Q: The target is a Methionyl/Leucyl tRNA synthetase domain-containing protein from Bacteroidota, possibly a single domain of it.

Target sequence: MEKYISLSVKCPFCGRSLMDHEELIHGKPSIKLNIQTKNNRGTIYLCSIYECYDYKTEESLTENEIVEFSCPHCNKVLNTKDMCQTCNAPMVSLLLKTGGKVSLCSRTGCANHYVAFEDLSTELRKFYETFGS

Starting nanobody, numbered sequentially: QVQLQESGGGLVQAGGSLRLSCTTSGLTISNADLSWFRQAPGEEREFVGAIYSYGGRTDYADSVKGRFTISRDNAKNTFYLQMNSLKTEDTAVYYCAAEPVFYTGGSRDFYYWGQGTQVTVSS

Predicted structure:
């Protein structure tokens, strides 16, 4: 029943929390990021639950479009030079507050993402693998 | 167009039970987060509980935990609030609400509300 974890993330540049406790998705704080597309600029709220790809935005996003993500606090672009192995779009990188990183694909409609733990304890990794499988 | 309609409200003695229903149209409730709120006269509307589309998880306000249960019937596009061990403090207008989850824009304006149903708990 409680088989999933809500991730807490921060900006890799300024270190500030990206969690938004007022805009909830499935009752959990969302991950708030700024977005820029060819035609639109706005805010996106991502589901923080592991393996949940739901999101909220007021912007009309075109399918298959590469979106530029930036930190709402420091305005640094979060898209990296690492390319998605599924669709070859730039990956977006965020830091876990507990150590490690979350990477997600910047192309709309692609669900490719991964979590990489930094200094992972055996207990945390086992917990994540158990509820993430 | 989305519509939510509560039913099942009424007068009940303290210690009694009541089941509220929220019938929806224009919405597939399996893709929505579903919730109940209540508002007593002169008070702000307060959260009662929710059932989420992701994982079927539920949340409840501390004041109702163990007494109230939210459930849903996706085939009937209806969700429920089972209220047991009712107290006079539970007297309020109860509202159902639904928030569809989207993968693309426009979702922020789609928090849909019912019209409300009165629940009165007498001592």
């Amino acid at each position: 029943m409680e088989k999933y974890i809500s991730l807490s993330v921060k900006c890799p540049f300024c270190g500030r929390s990206l969690m938004d406790h007022e805009e909830l998705i499935h009752g959990k704080p969302s991950i708030k990021l700024n977005i820029q597309t060819k035609n639109n600029r706005g805010t996106i709220y991502l589901c923080s639950i592991y393996e949940c790809y739901d999101y909220k935005t007021e912007e009309s996003l075109t399918e298959n479009e590469i979106v530029e993500f930036s930190c709402p606090h420091c305005n640094k672009v979060l898209n990296t030079k690492d390319m998605c192995q599924t669709c070859n779009a730039p990956m977006v990188s965020l830091l876990l507050k507990t150590g490690g990183k979350v990477s997600l694909c910047s192309r709309t409609g692609c669900a490719n993402h991964y979590v990489a733990f930094e200094d992972l304890s055996t207990e945390l990794r086992k917990f994540y693998e158990t509820f993430g499988s | 167009q989305v519509q939510l309609q509560e039913s099942g409200g009424g007068l009940v003695q303290a210690g009694g039970s009541l089941r509220l229903s929220c019938t929806t149209s224009g919405l597939t409730i399996s893709n929505a987060d579903l919730s109940w709120f209540r508002q007593a006269p002169g008070e702000e509307r307060e959260f009662v509980g929710a059932i989420y589309s992701y994982g079927g998880r539920t949340d409840y306000a501390d004041s109702v935990k163990g007494r109230f249960t939210i459930s849903r019937d996706n085939a009937k596009n209806t969700f429920y609030l089972q209220m047991n061990s009712l107290k006079t403090e539970d007297t309020a207008v109860y509202y159902c609400a639904a928030e569809p989850v989207f993968y693309t824009g426009g979702s922020r304006d789609f928090y849909y509300w019912g019209q409300g149903t009165q629940v009165t708990v007498s001592s």

A: All structures and binding effects here are computed predictions, not measurements.

Q: Binder Tyr103, in CDR3, lies against target Tyr53, Asp54 and Tyr55, its backbone hydrogen-bonding to Tyr55. Is Tyr103→Arg affinity-enhancing, affinity-reducing or neutral?

A: Affinity-enhancing, as predicted, so this variant becomes the parent. Arg103 touches only target Asp54, but forms a salt bridge with it. The charge pairing probably outweighs the lost contacts.

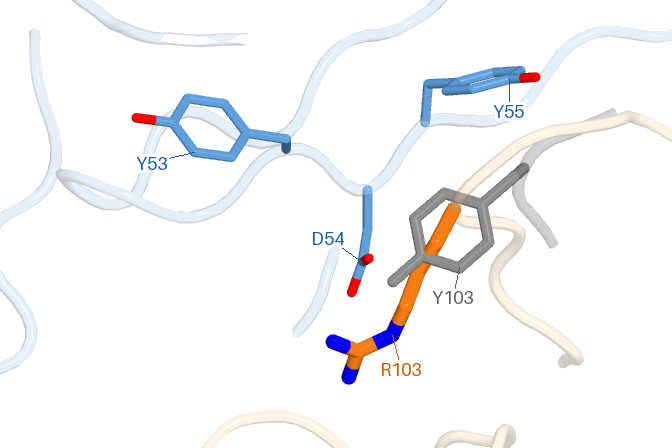
Tyr103→Arg beside target Tyr53, Asp54 and Tyr55, with the old side chain gray, the new orange and target residues blue. In every panel, a dashed line is a polar contact in that particular model; the text counts only contacts that most of the models share.

Q: Binder Ser53, in CDR2, grazes target His26, while Arg103 pairs with target Asp54. Does Ser53→Gly with Arg103→Tyr strengthen, weaken or preserve binding?

A: Weakens it greatly, by this estimate, and the parent stays. No reliable complex emerges. Removing the salt bridge and loosening CDR2 with glycine could both contribute.

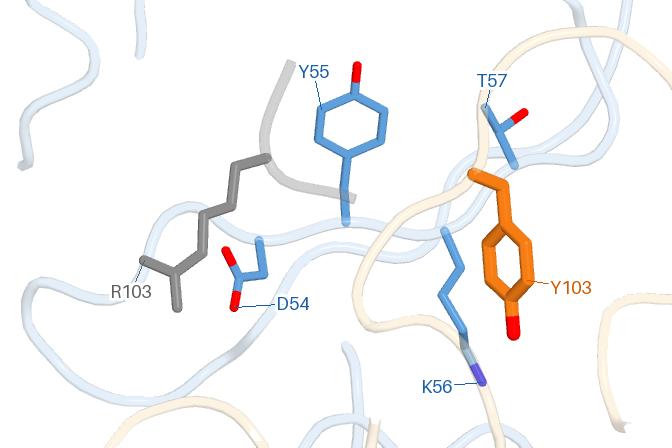
Arg103→Tyr overlaid on the parent's pose, near target Asp54, Tyr55 and Lys56.

Q: Binder Glu99, in CDR3, forms a salt bridge with target Lys56. Is Glu99→Tyr likely to gain or lose affinity?

A: It is predicted to lose a great deal, and is dropped. The binder cannot be placed with confidence. A bulky, neutral ring presumably cannot substitute for the negative charge facing that lysine.

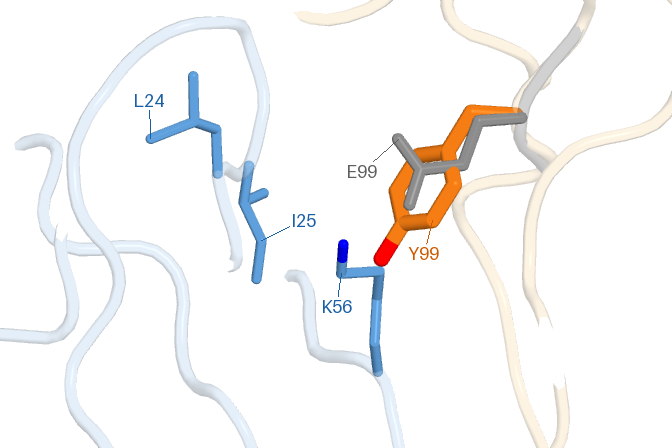
Glu99→Tyr overlaid on the parent's pose, near target Leu24, Ile25 and Lys56.

Q: Binder Arg57, in CDR2, touches target Tyr4, hydrogen-bonds to the His26 backbone and sits near the like-charged Lys28. Would Arg57→Lys, with Glu99→Val at target Lys56's partner, bind weaker or stronger than the parent?

A: Much weaker, the prediction says, so neither is kept. The binding geometry is unresolved. Valine cannot form the salt bridge, and lysine may not reproduce arginine's hydrogen bond.

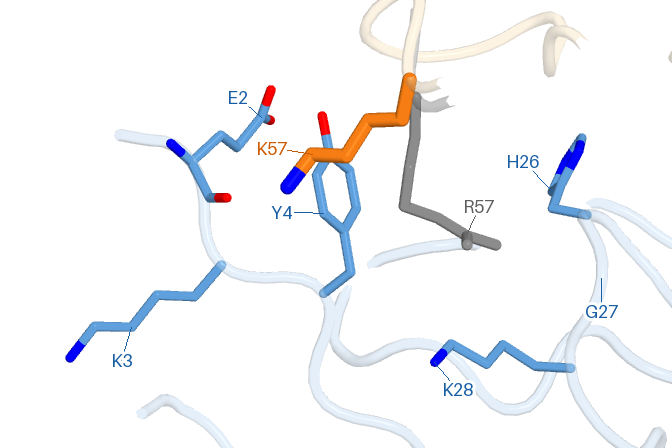
Arg57→Lys overlaid on the parent's pose, near target Tyr4, His26 and Lys28.

Q: Binder Tyr54, in CDR2, contacts target Tyr4, His26, Ile49 and Cys52; Val101, in CDR3, contacts target His26 and Asp54. Does Tyr54→Phe with Val101→Tyr raise, lower or preserve binding?

A: It raises predicted binding, and both carry forward. Phe54 meets target His26, Ile49, Glu51 and Cys52, while Tyr101 adds target Ile25 and Lys56 to valine's contacts. Binder Phe102 loses a backbone hydrogen bond with target Tyr55, and Arg103 its close contact with target Asp54. The larger ring at 101 may more than compensate, though neither replacement can be credited alone.

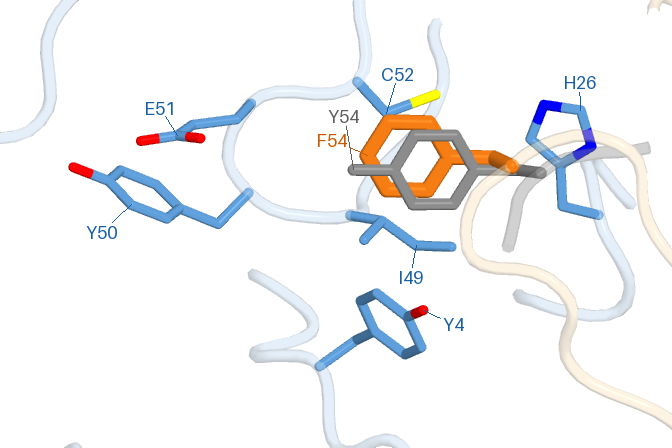
Tyr54→Phe among target His26, Ile49, Glu51 and Cys52.

Q: In CDR3, binder Thr104's backbone hydrogen-bonds to target Tyr55. Binder Arg108 forms salt bridges with target Glu23 and Glu58 and also touches Tyr45, Lys56 and Thr57. Does Thr104→Glu with Arg108→Leu bind more tightly than the parent?

A: No; computed binding is far weaker, and the parent stands. There is no dependable pose. Removing a positive charge and adding a negative one plausibly suits these acidic neighbours poorly.

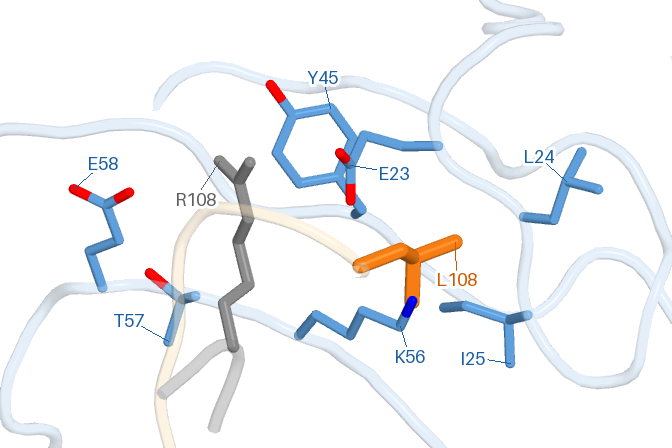
Arg108→Leu overlaid on the parent's pose, near target Glu23, Tyr45 and Glu58.

Q: Binder Phe54 rests on target His26, Ile49, Glu51 and Cys52, and Tyr101 on target Ile25, His26, Asp54 and Lys56. How would you categorise Phe54→Leu with Tyr101→Arg?

A: Strongly affinity-reducing in the prediction, so both are discarded. The new contacts are uncertain, but giving up two aromatic rings around target His26 probably spoils the fit.

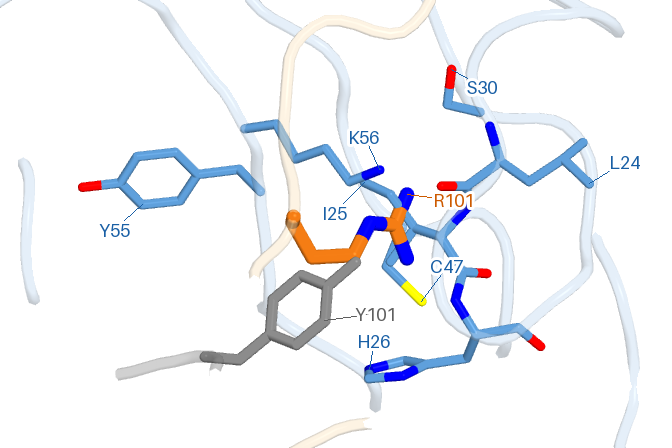
Tyr101→Arg overlaid on the parent's pose, near target Ile25, His26 and Lys56.

Q: What is your best estimate for Phe54→Pro alone, replacing the binder ring beside target His26 and Ile49?

A: It weakens binding sharply, by this estimate, and Phe54 stays. No trustworthy arrangement appears. Proline offers less surface and constrains the backbone, so it may both leave a gap and distort CDR2.

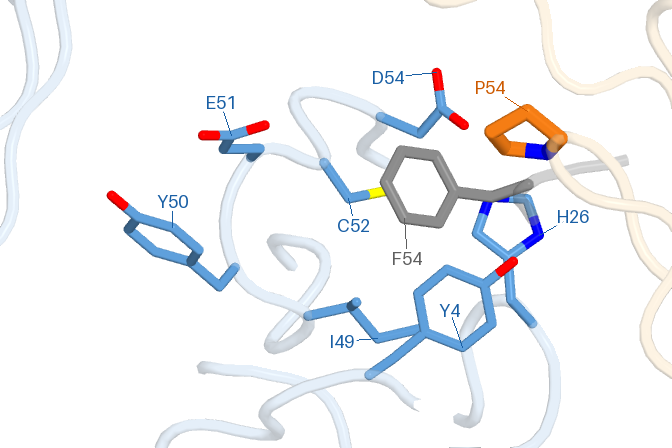
Phe54→Pro overlaid on the parent's pose, near target His26, Ile49 and Cys52.

Q: Binder Tyr52, in CDR2, leans on target His26 and Gly27, while Arg103 now only brushes target Asp54. Is Tyr52→Arg with Arg103→Lys likely to gain or lose affinity?

A: A large loss is expected, leaving the parent unchanged. The binder finds no convincing placement. Losing the ring at 52 is chemically the bigger change, but lysine's shorter reach could also matter.

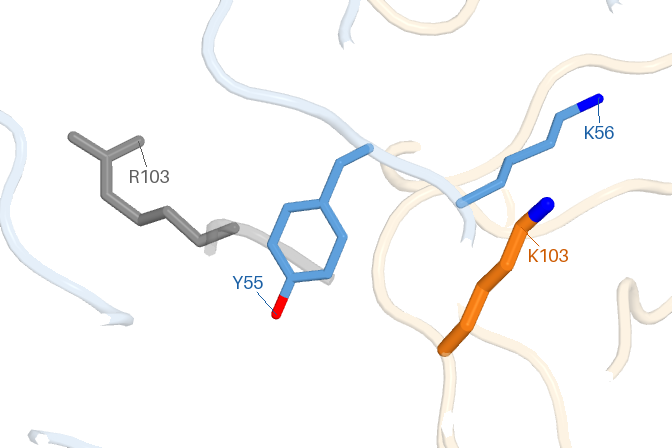
Arg103→Lys overlaid on the parent's pose, near target Tyr55 and Lys56.

Q: Binder Asp33, in CDR1, sits against target His26, hydrogen-bonding to both its backbone and side chain. Would the Asp33→Ser variant bind weaker or stronger?

A: Far weaker, as modelled, so Asp33 remains. The complex is poorly defined. Serine is shorter and uncharged, and probably cannot hold both parts of the histidine.

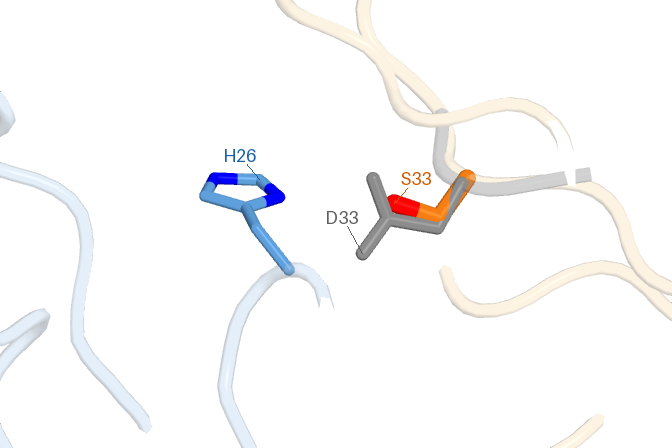
Asp33→Ser overlaid on the parent's pose, beside target His26.

Q: Binder Tyr101 spans target Ile25, His26, Asp54 and Lys56. Does Tyr101→Lys raise, lower or preserve binding?

A: It lowers predicted binding greatly and is not kept. No contacts can be assigned reliably. A flexible lysine lacks the ring's broad face, and target Lys56 may repel it.

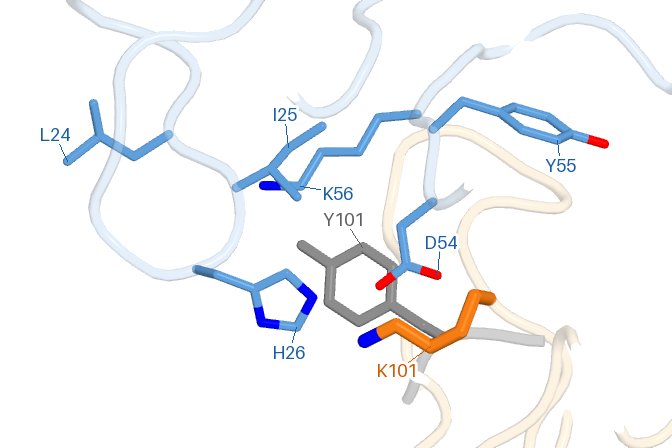
Tyr101→Lys near target Ile25, His26, Asp54 and Lys56.

Q: Binder Gly55, in CDR2, makes a backbone hydrogen bond to target Tyr4, and Tyr101 covers that same patch. Does Gly55→Met with Tyr101→Leu bind more tightly?

A: No; modelled binding is weaker, and the parent holds. Met55 touches target Tyr4 without the hydrogen bond, Leu101 reaches only target Lys56, and binder Arg108 loses its salt bridge to target Glu58. Leucine seems to cover too little, though either replacement could be responsible.

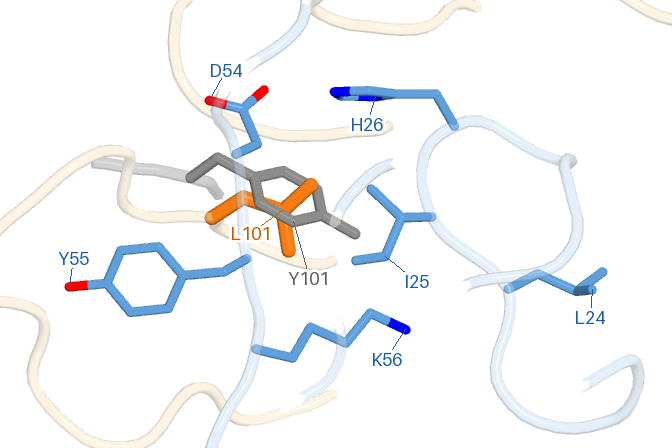
Tyr101→Leu near target Ile25, His26, Asp54 and Lys56.

Q: Binder Asp33 and Arg57 both hydrogen-bond to target His26, and Arg57 also touches target Tyr4. Is Asp33→Ala with Arg57→Thr affinity-enhancing, affinity-reducing or neutral?

A: Predicted to be severely affinity-reducing, so neither carries forward. No credible pose results. The shorter side chains presumably dismantle the hydrogen bonding around that histidine.

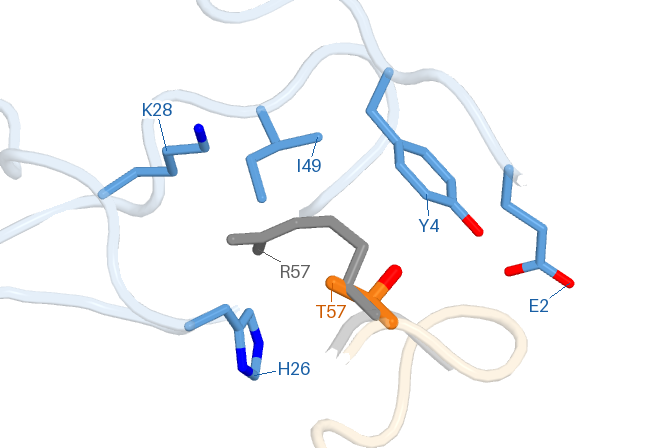
Arg57→Thr overlaid on the parent's pose, near target Tyr4, His26 and Lys28.

Q: Binder Pro100 and Asp109, in CDR3, make no consistent target contact. Would Pro100→Arg with Asp109→Tyr strengthen, weaken or preserve binding?

A: Strengthen it, by this estimate, giving a new parent. Tyr109 lies against target Lys56, while Arg100 has no steady partner. Binder Tyr101 gains a hydrogen bond to the target His26 backbone, and Phe102 settles against target Tyr55, regaining their backbone hydrogen bond. Meanwhile, binder Thr104 loses its bond to that tyrosine, and Arg108 lets go of target Glu58. The new ring, the removal of proline's constraint, or both may help CDR3 seat better.

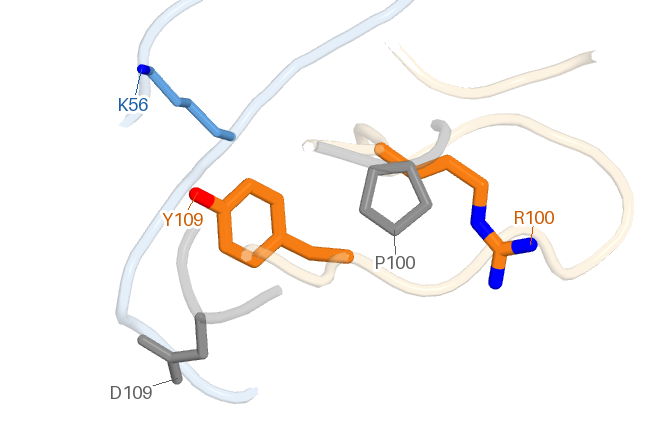
Asp109→Tyr and Pro100→Arg with target Lys56, the old binder overlaid on the new pose.

Q: Binder Tyr101 now both covers its patch and hydrogen-bonds to target His26, while Arg103 forms a salt bridge with target Asp54. Is Tyr101→Arg with Arg103→Leu likely to gain or lose affinity?

A: It is expected to lose heavily, and is set aside. Its placement is uncertain, probably because the aromatic contacts and the charge pair disappear together.

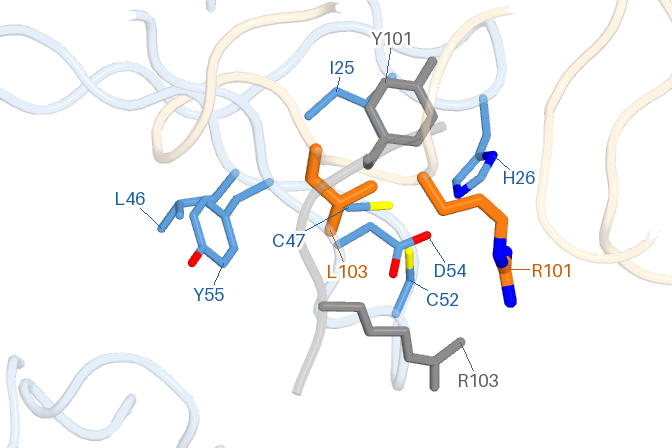
Tyr101→Arg and Arg103→Leu overlaid on the parent's pose, near target Ile25, His26 and Asp54.

Q: Which design comes out best overall?

A: The one carrying Tyr54→Phe, Pro100→Arg, Val101→Tyr, Tyr103→Arg and Asp109→Tyr. Its predicted binding is far better than the starting nanobody's, with moderate confidence in the interface.

Its sequence: QVQLQESGGGLVQAGGSLRLSCTTSGLTISNADLSWFRQAPGEEREFVGAIYSFGGRTDYADSVKGRFTISRDNAKNTFYLQMNSLKTEDTAVYYCAAERYFRTGGSRYFYYWGQGTQVTVSS

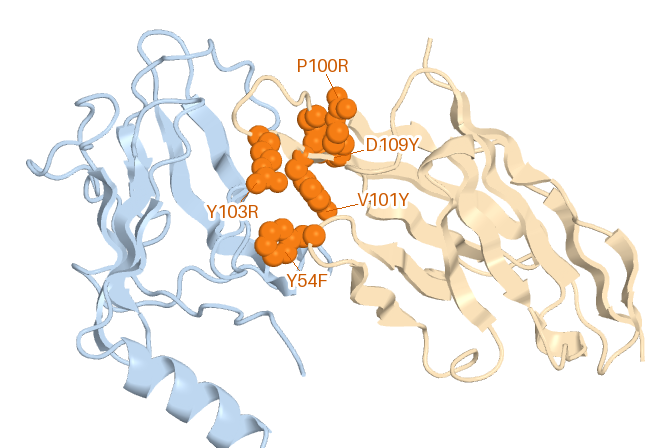
The final complex, with the target pale blue, the binder pale orange and side chains that differ from the start as orange spheres.

Q: What does this target want from a binder?

A: The predictions favor surrounding target His26 with hydrogen bonds from binder Asp33 and Arg57 and aromatic rings at 52, 54 and 101. They also favor matched charges, with binder Glu99 facing target Lys56 and binder Arg103 facing target Asp54. Tyr109 is favored together with Arg100, in a CDR3 whose backbone pairs with target Tyr55.

Single replacements argue against serine at binder position 33, proline at 54, tyrosine at 99 and lysine at 101. Changes at 52, 53, 55, 57, 104 and 108 fare poorly too, but appear only in pairs, so their individual roles are less certain. Overall, the predictions discourage shortening the hydrogen-bonding side chains around target His26, trading its neighbouring rings for charged or aliphatic residues, and breaking the salt bridges to target Asp54 and Lys56.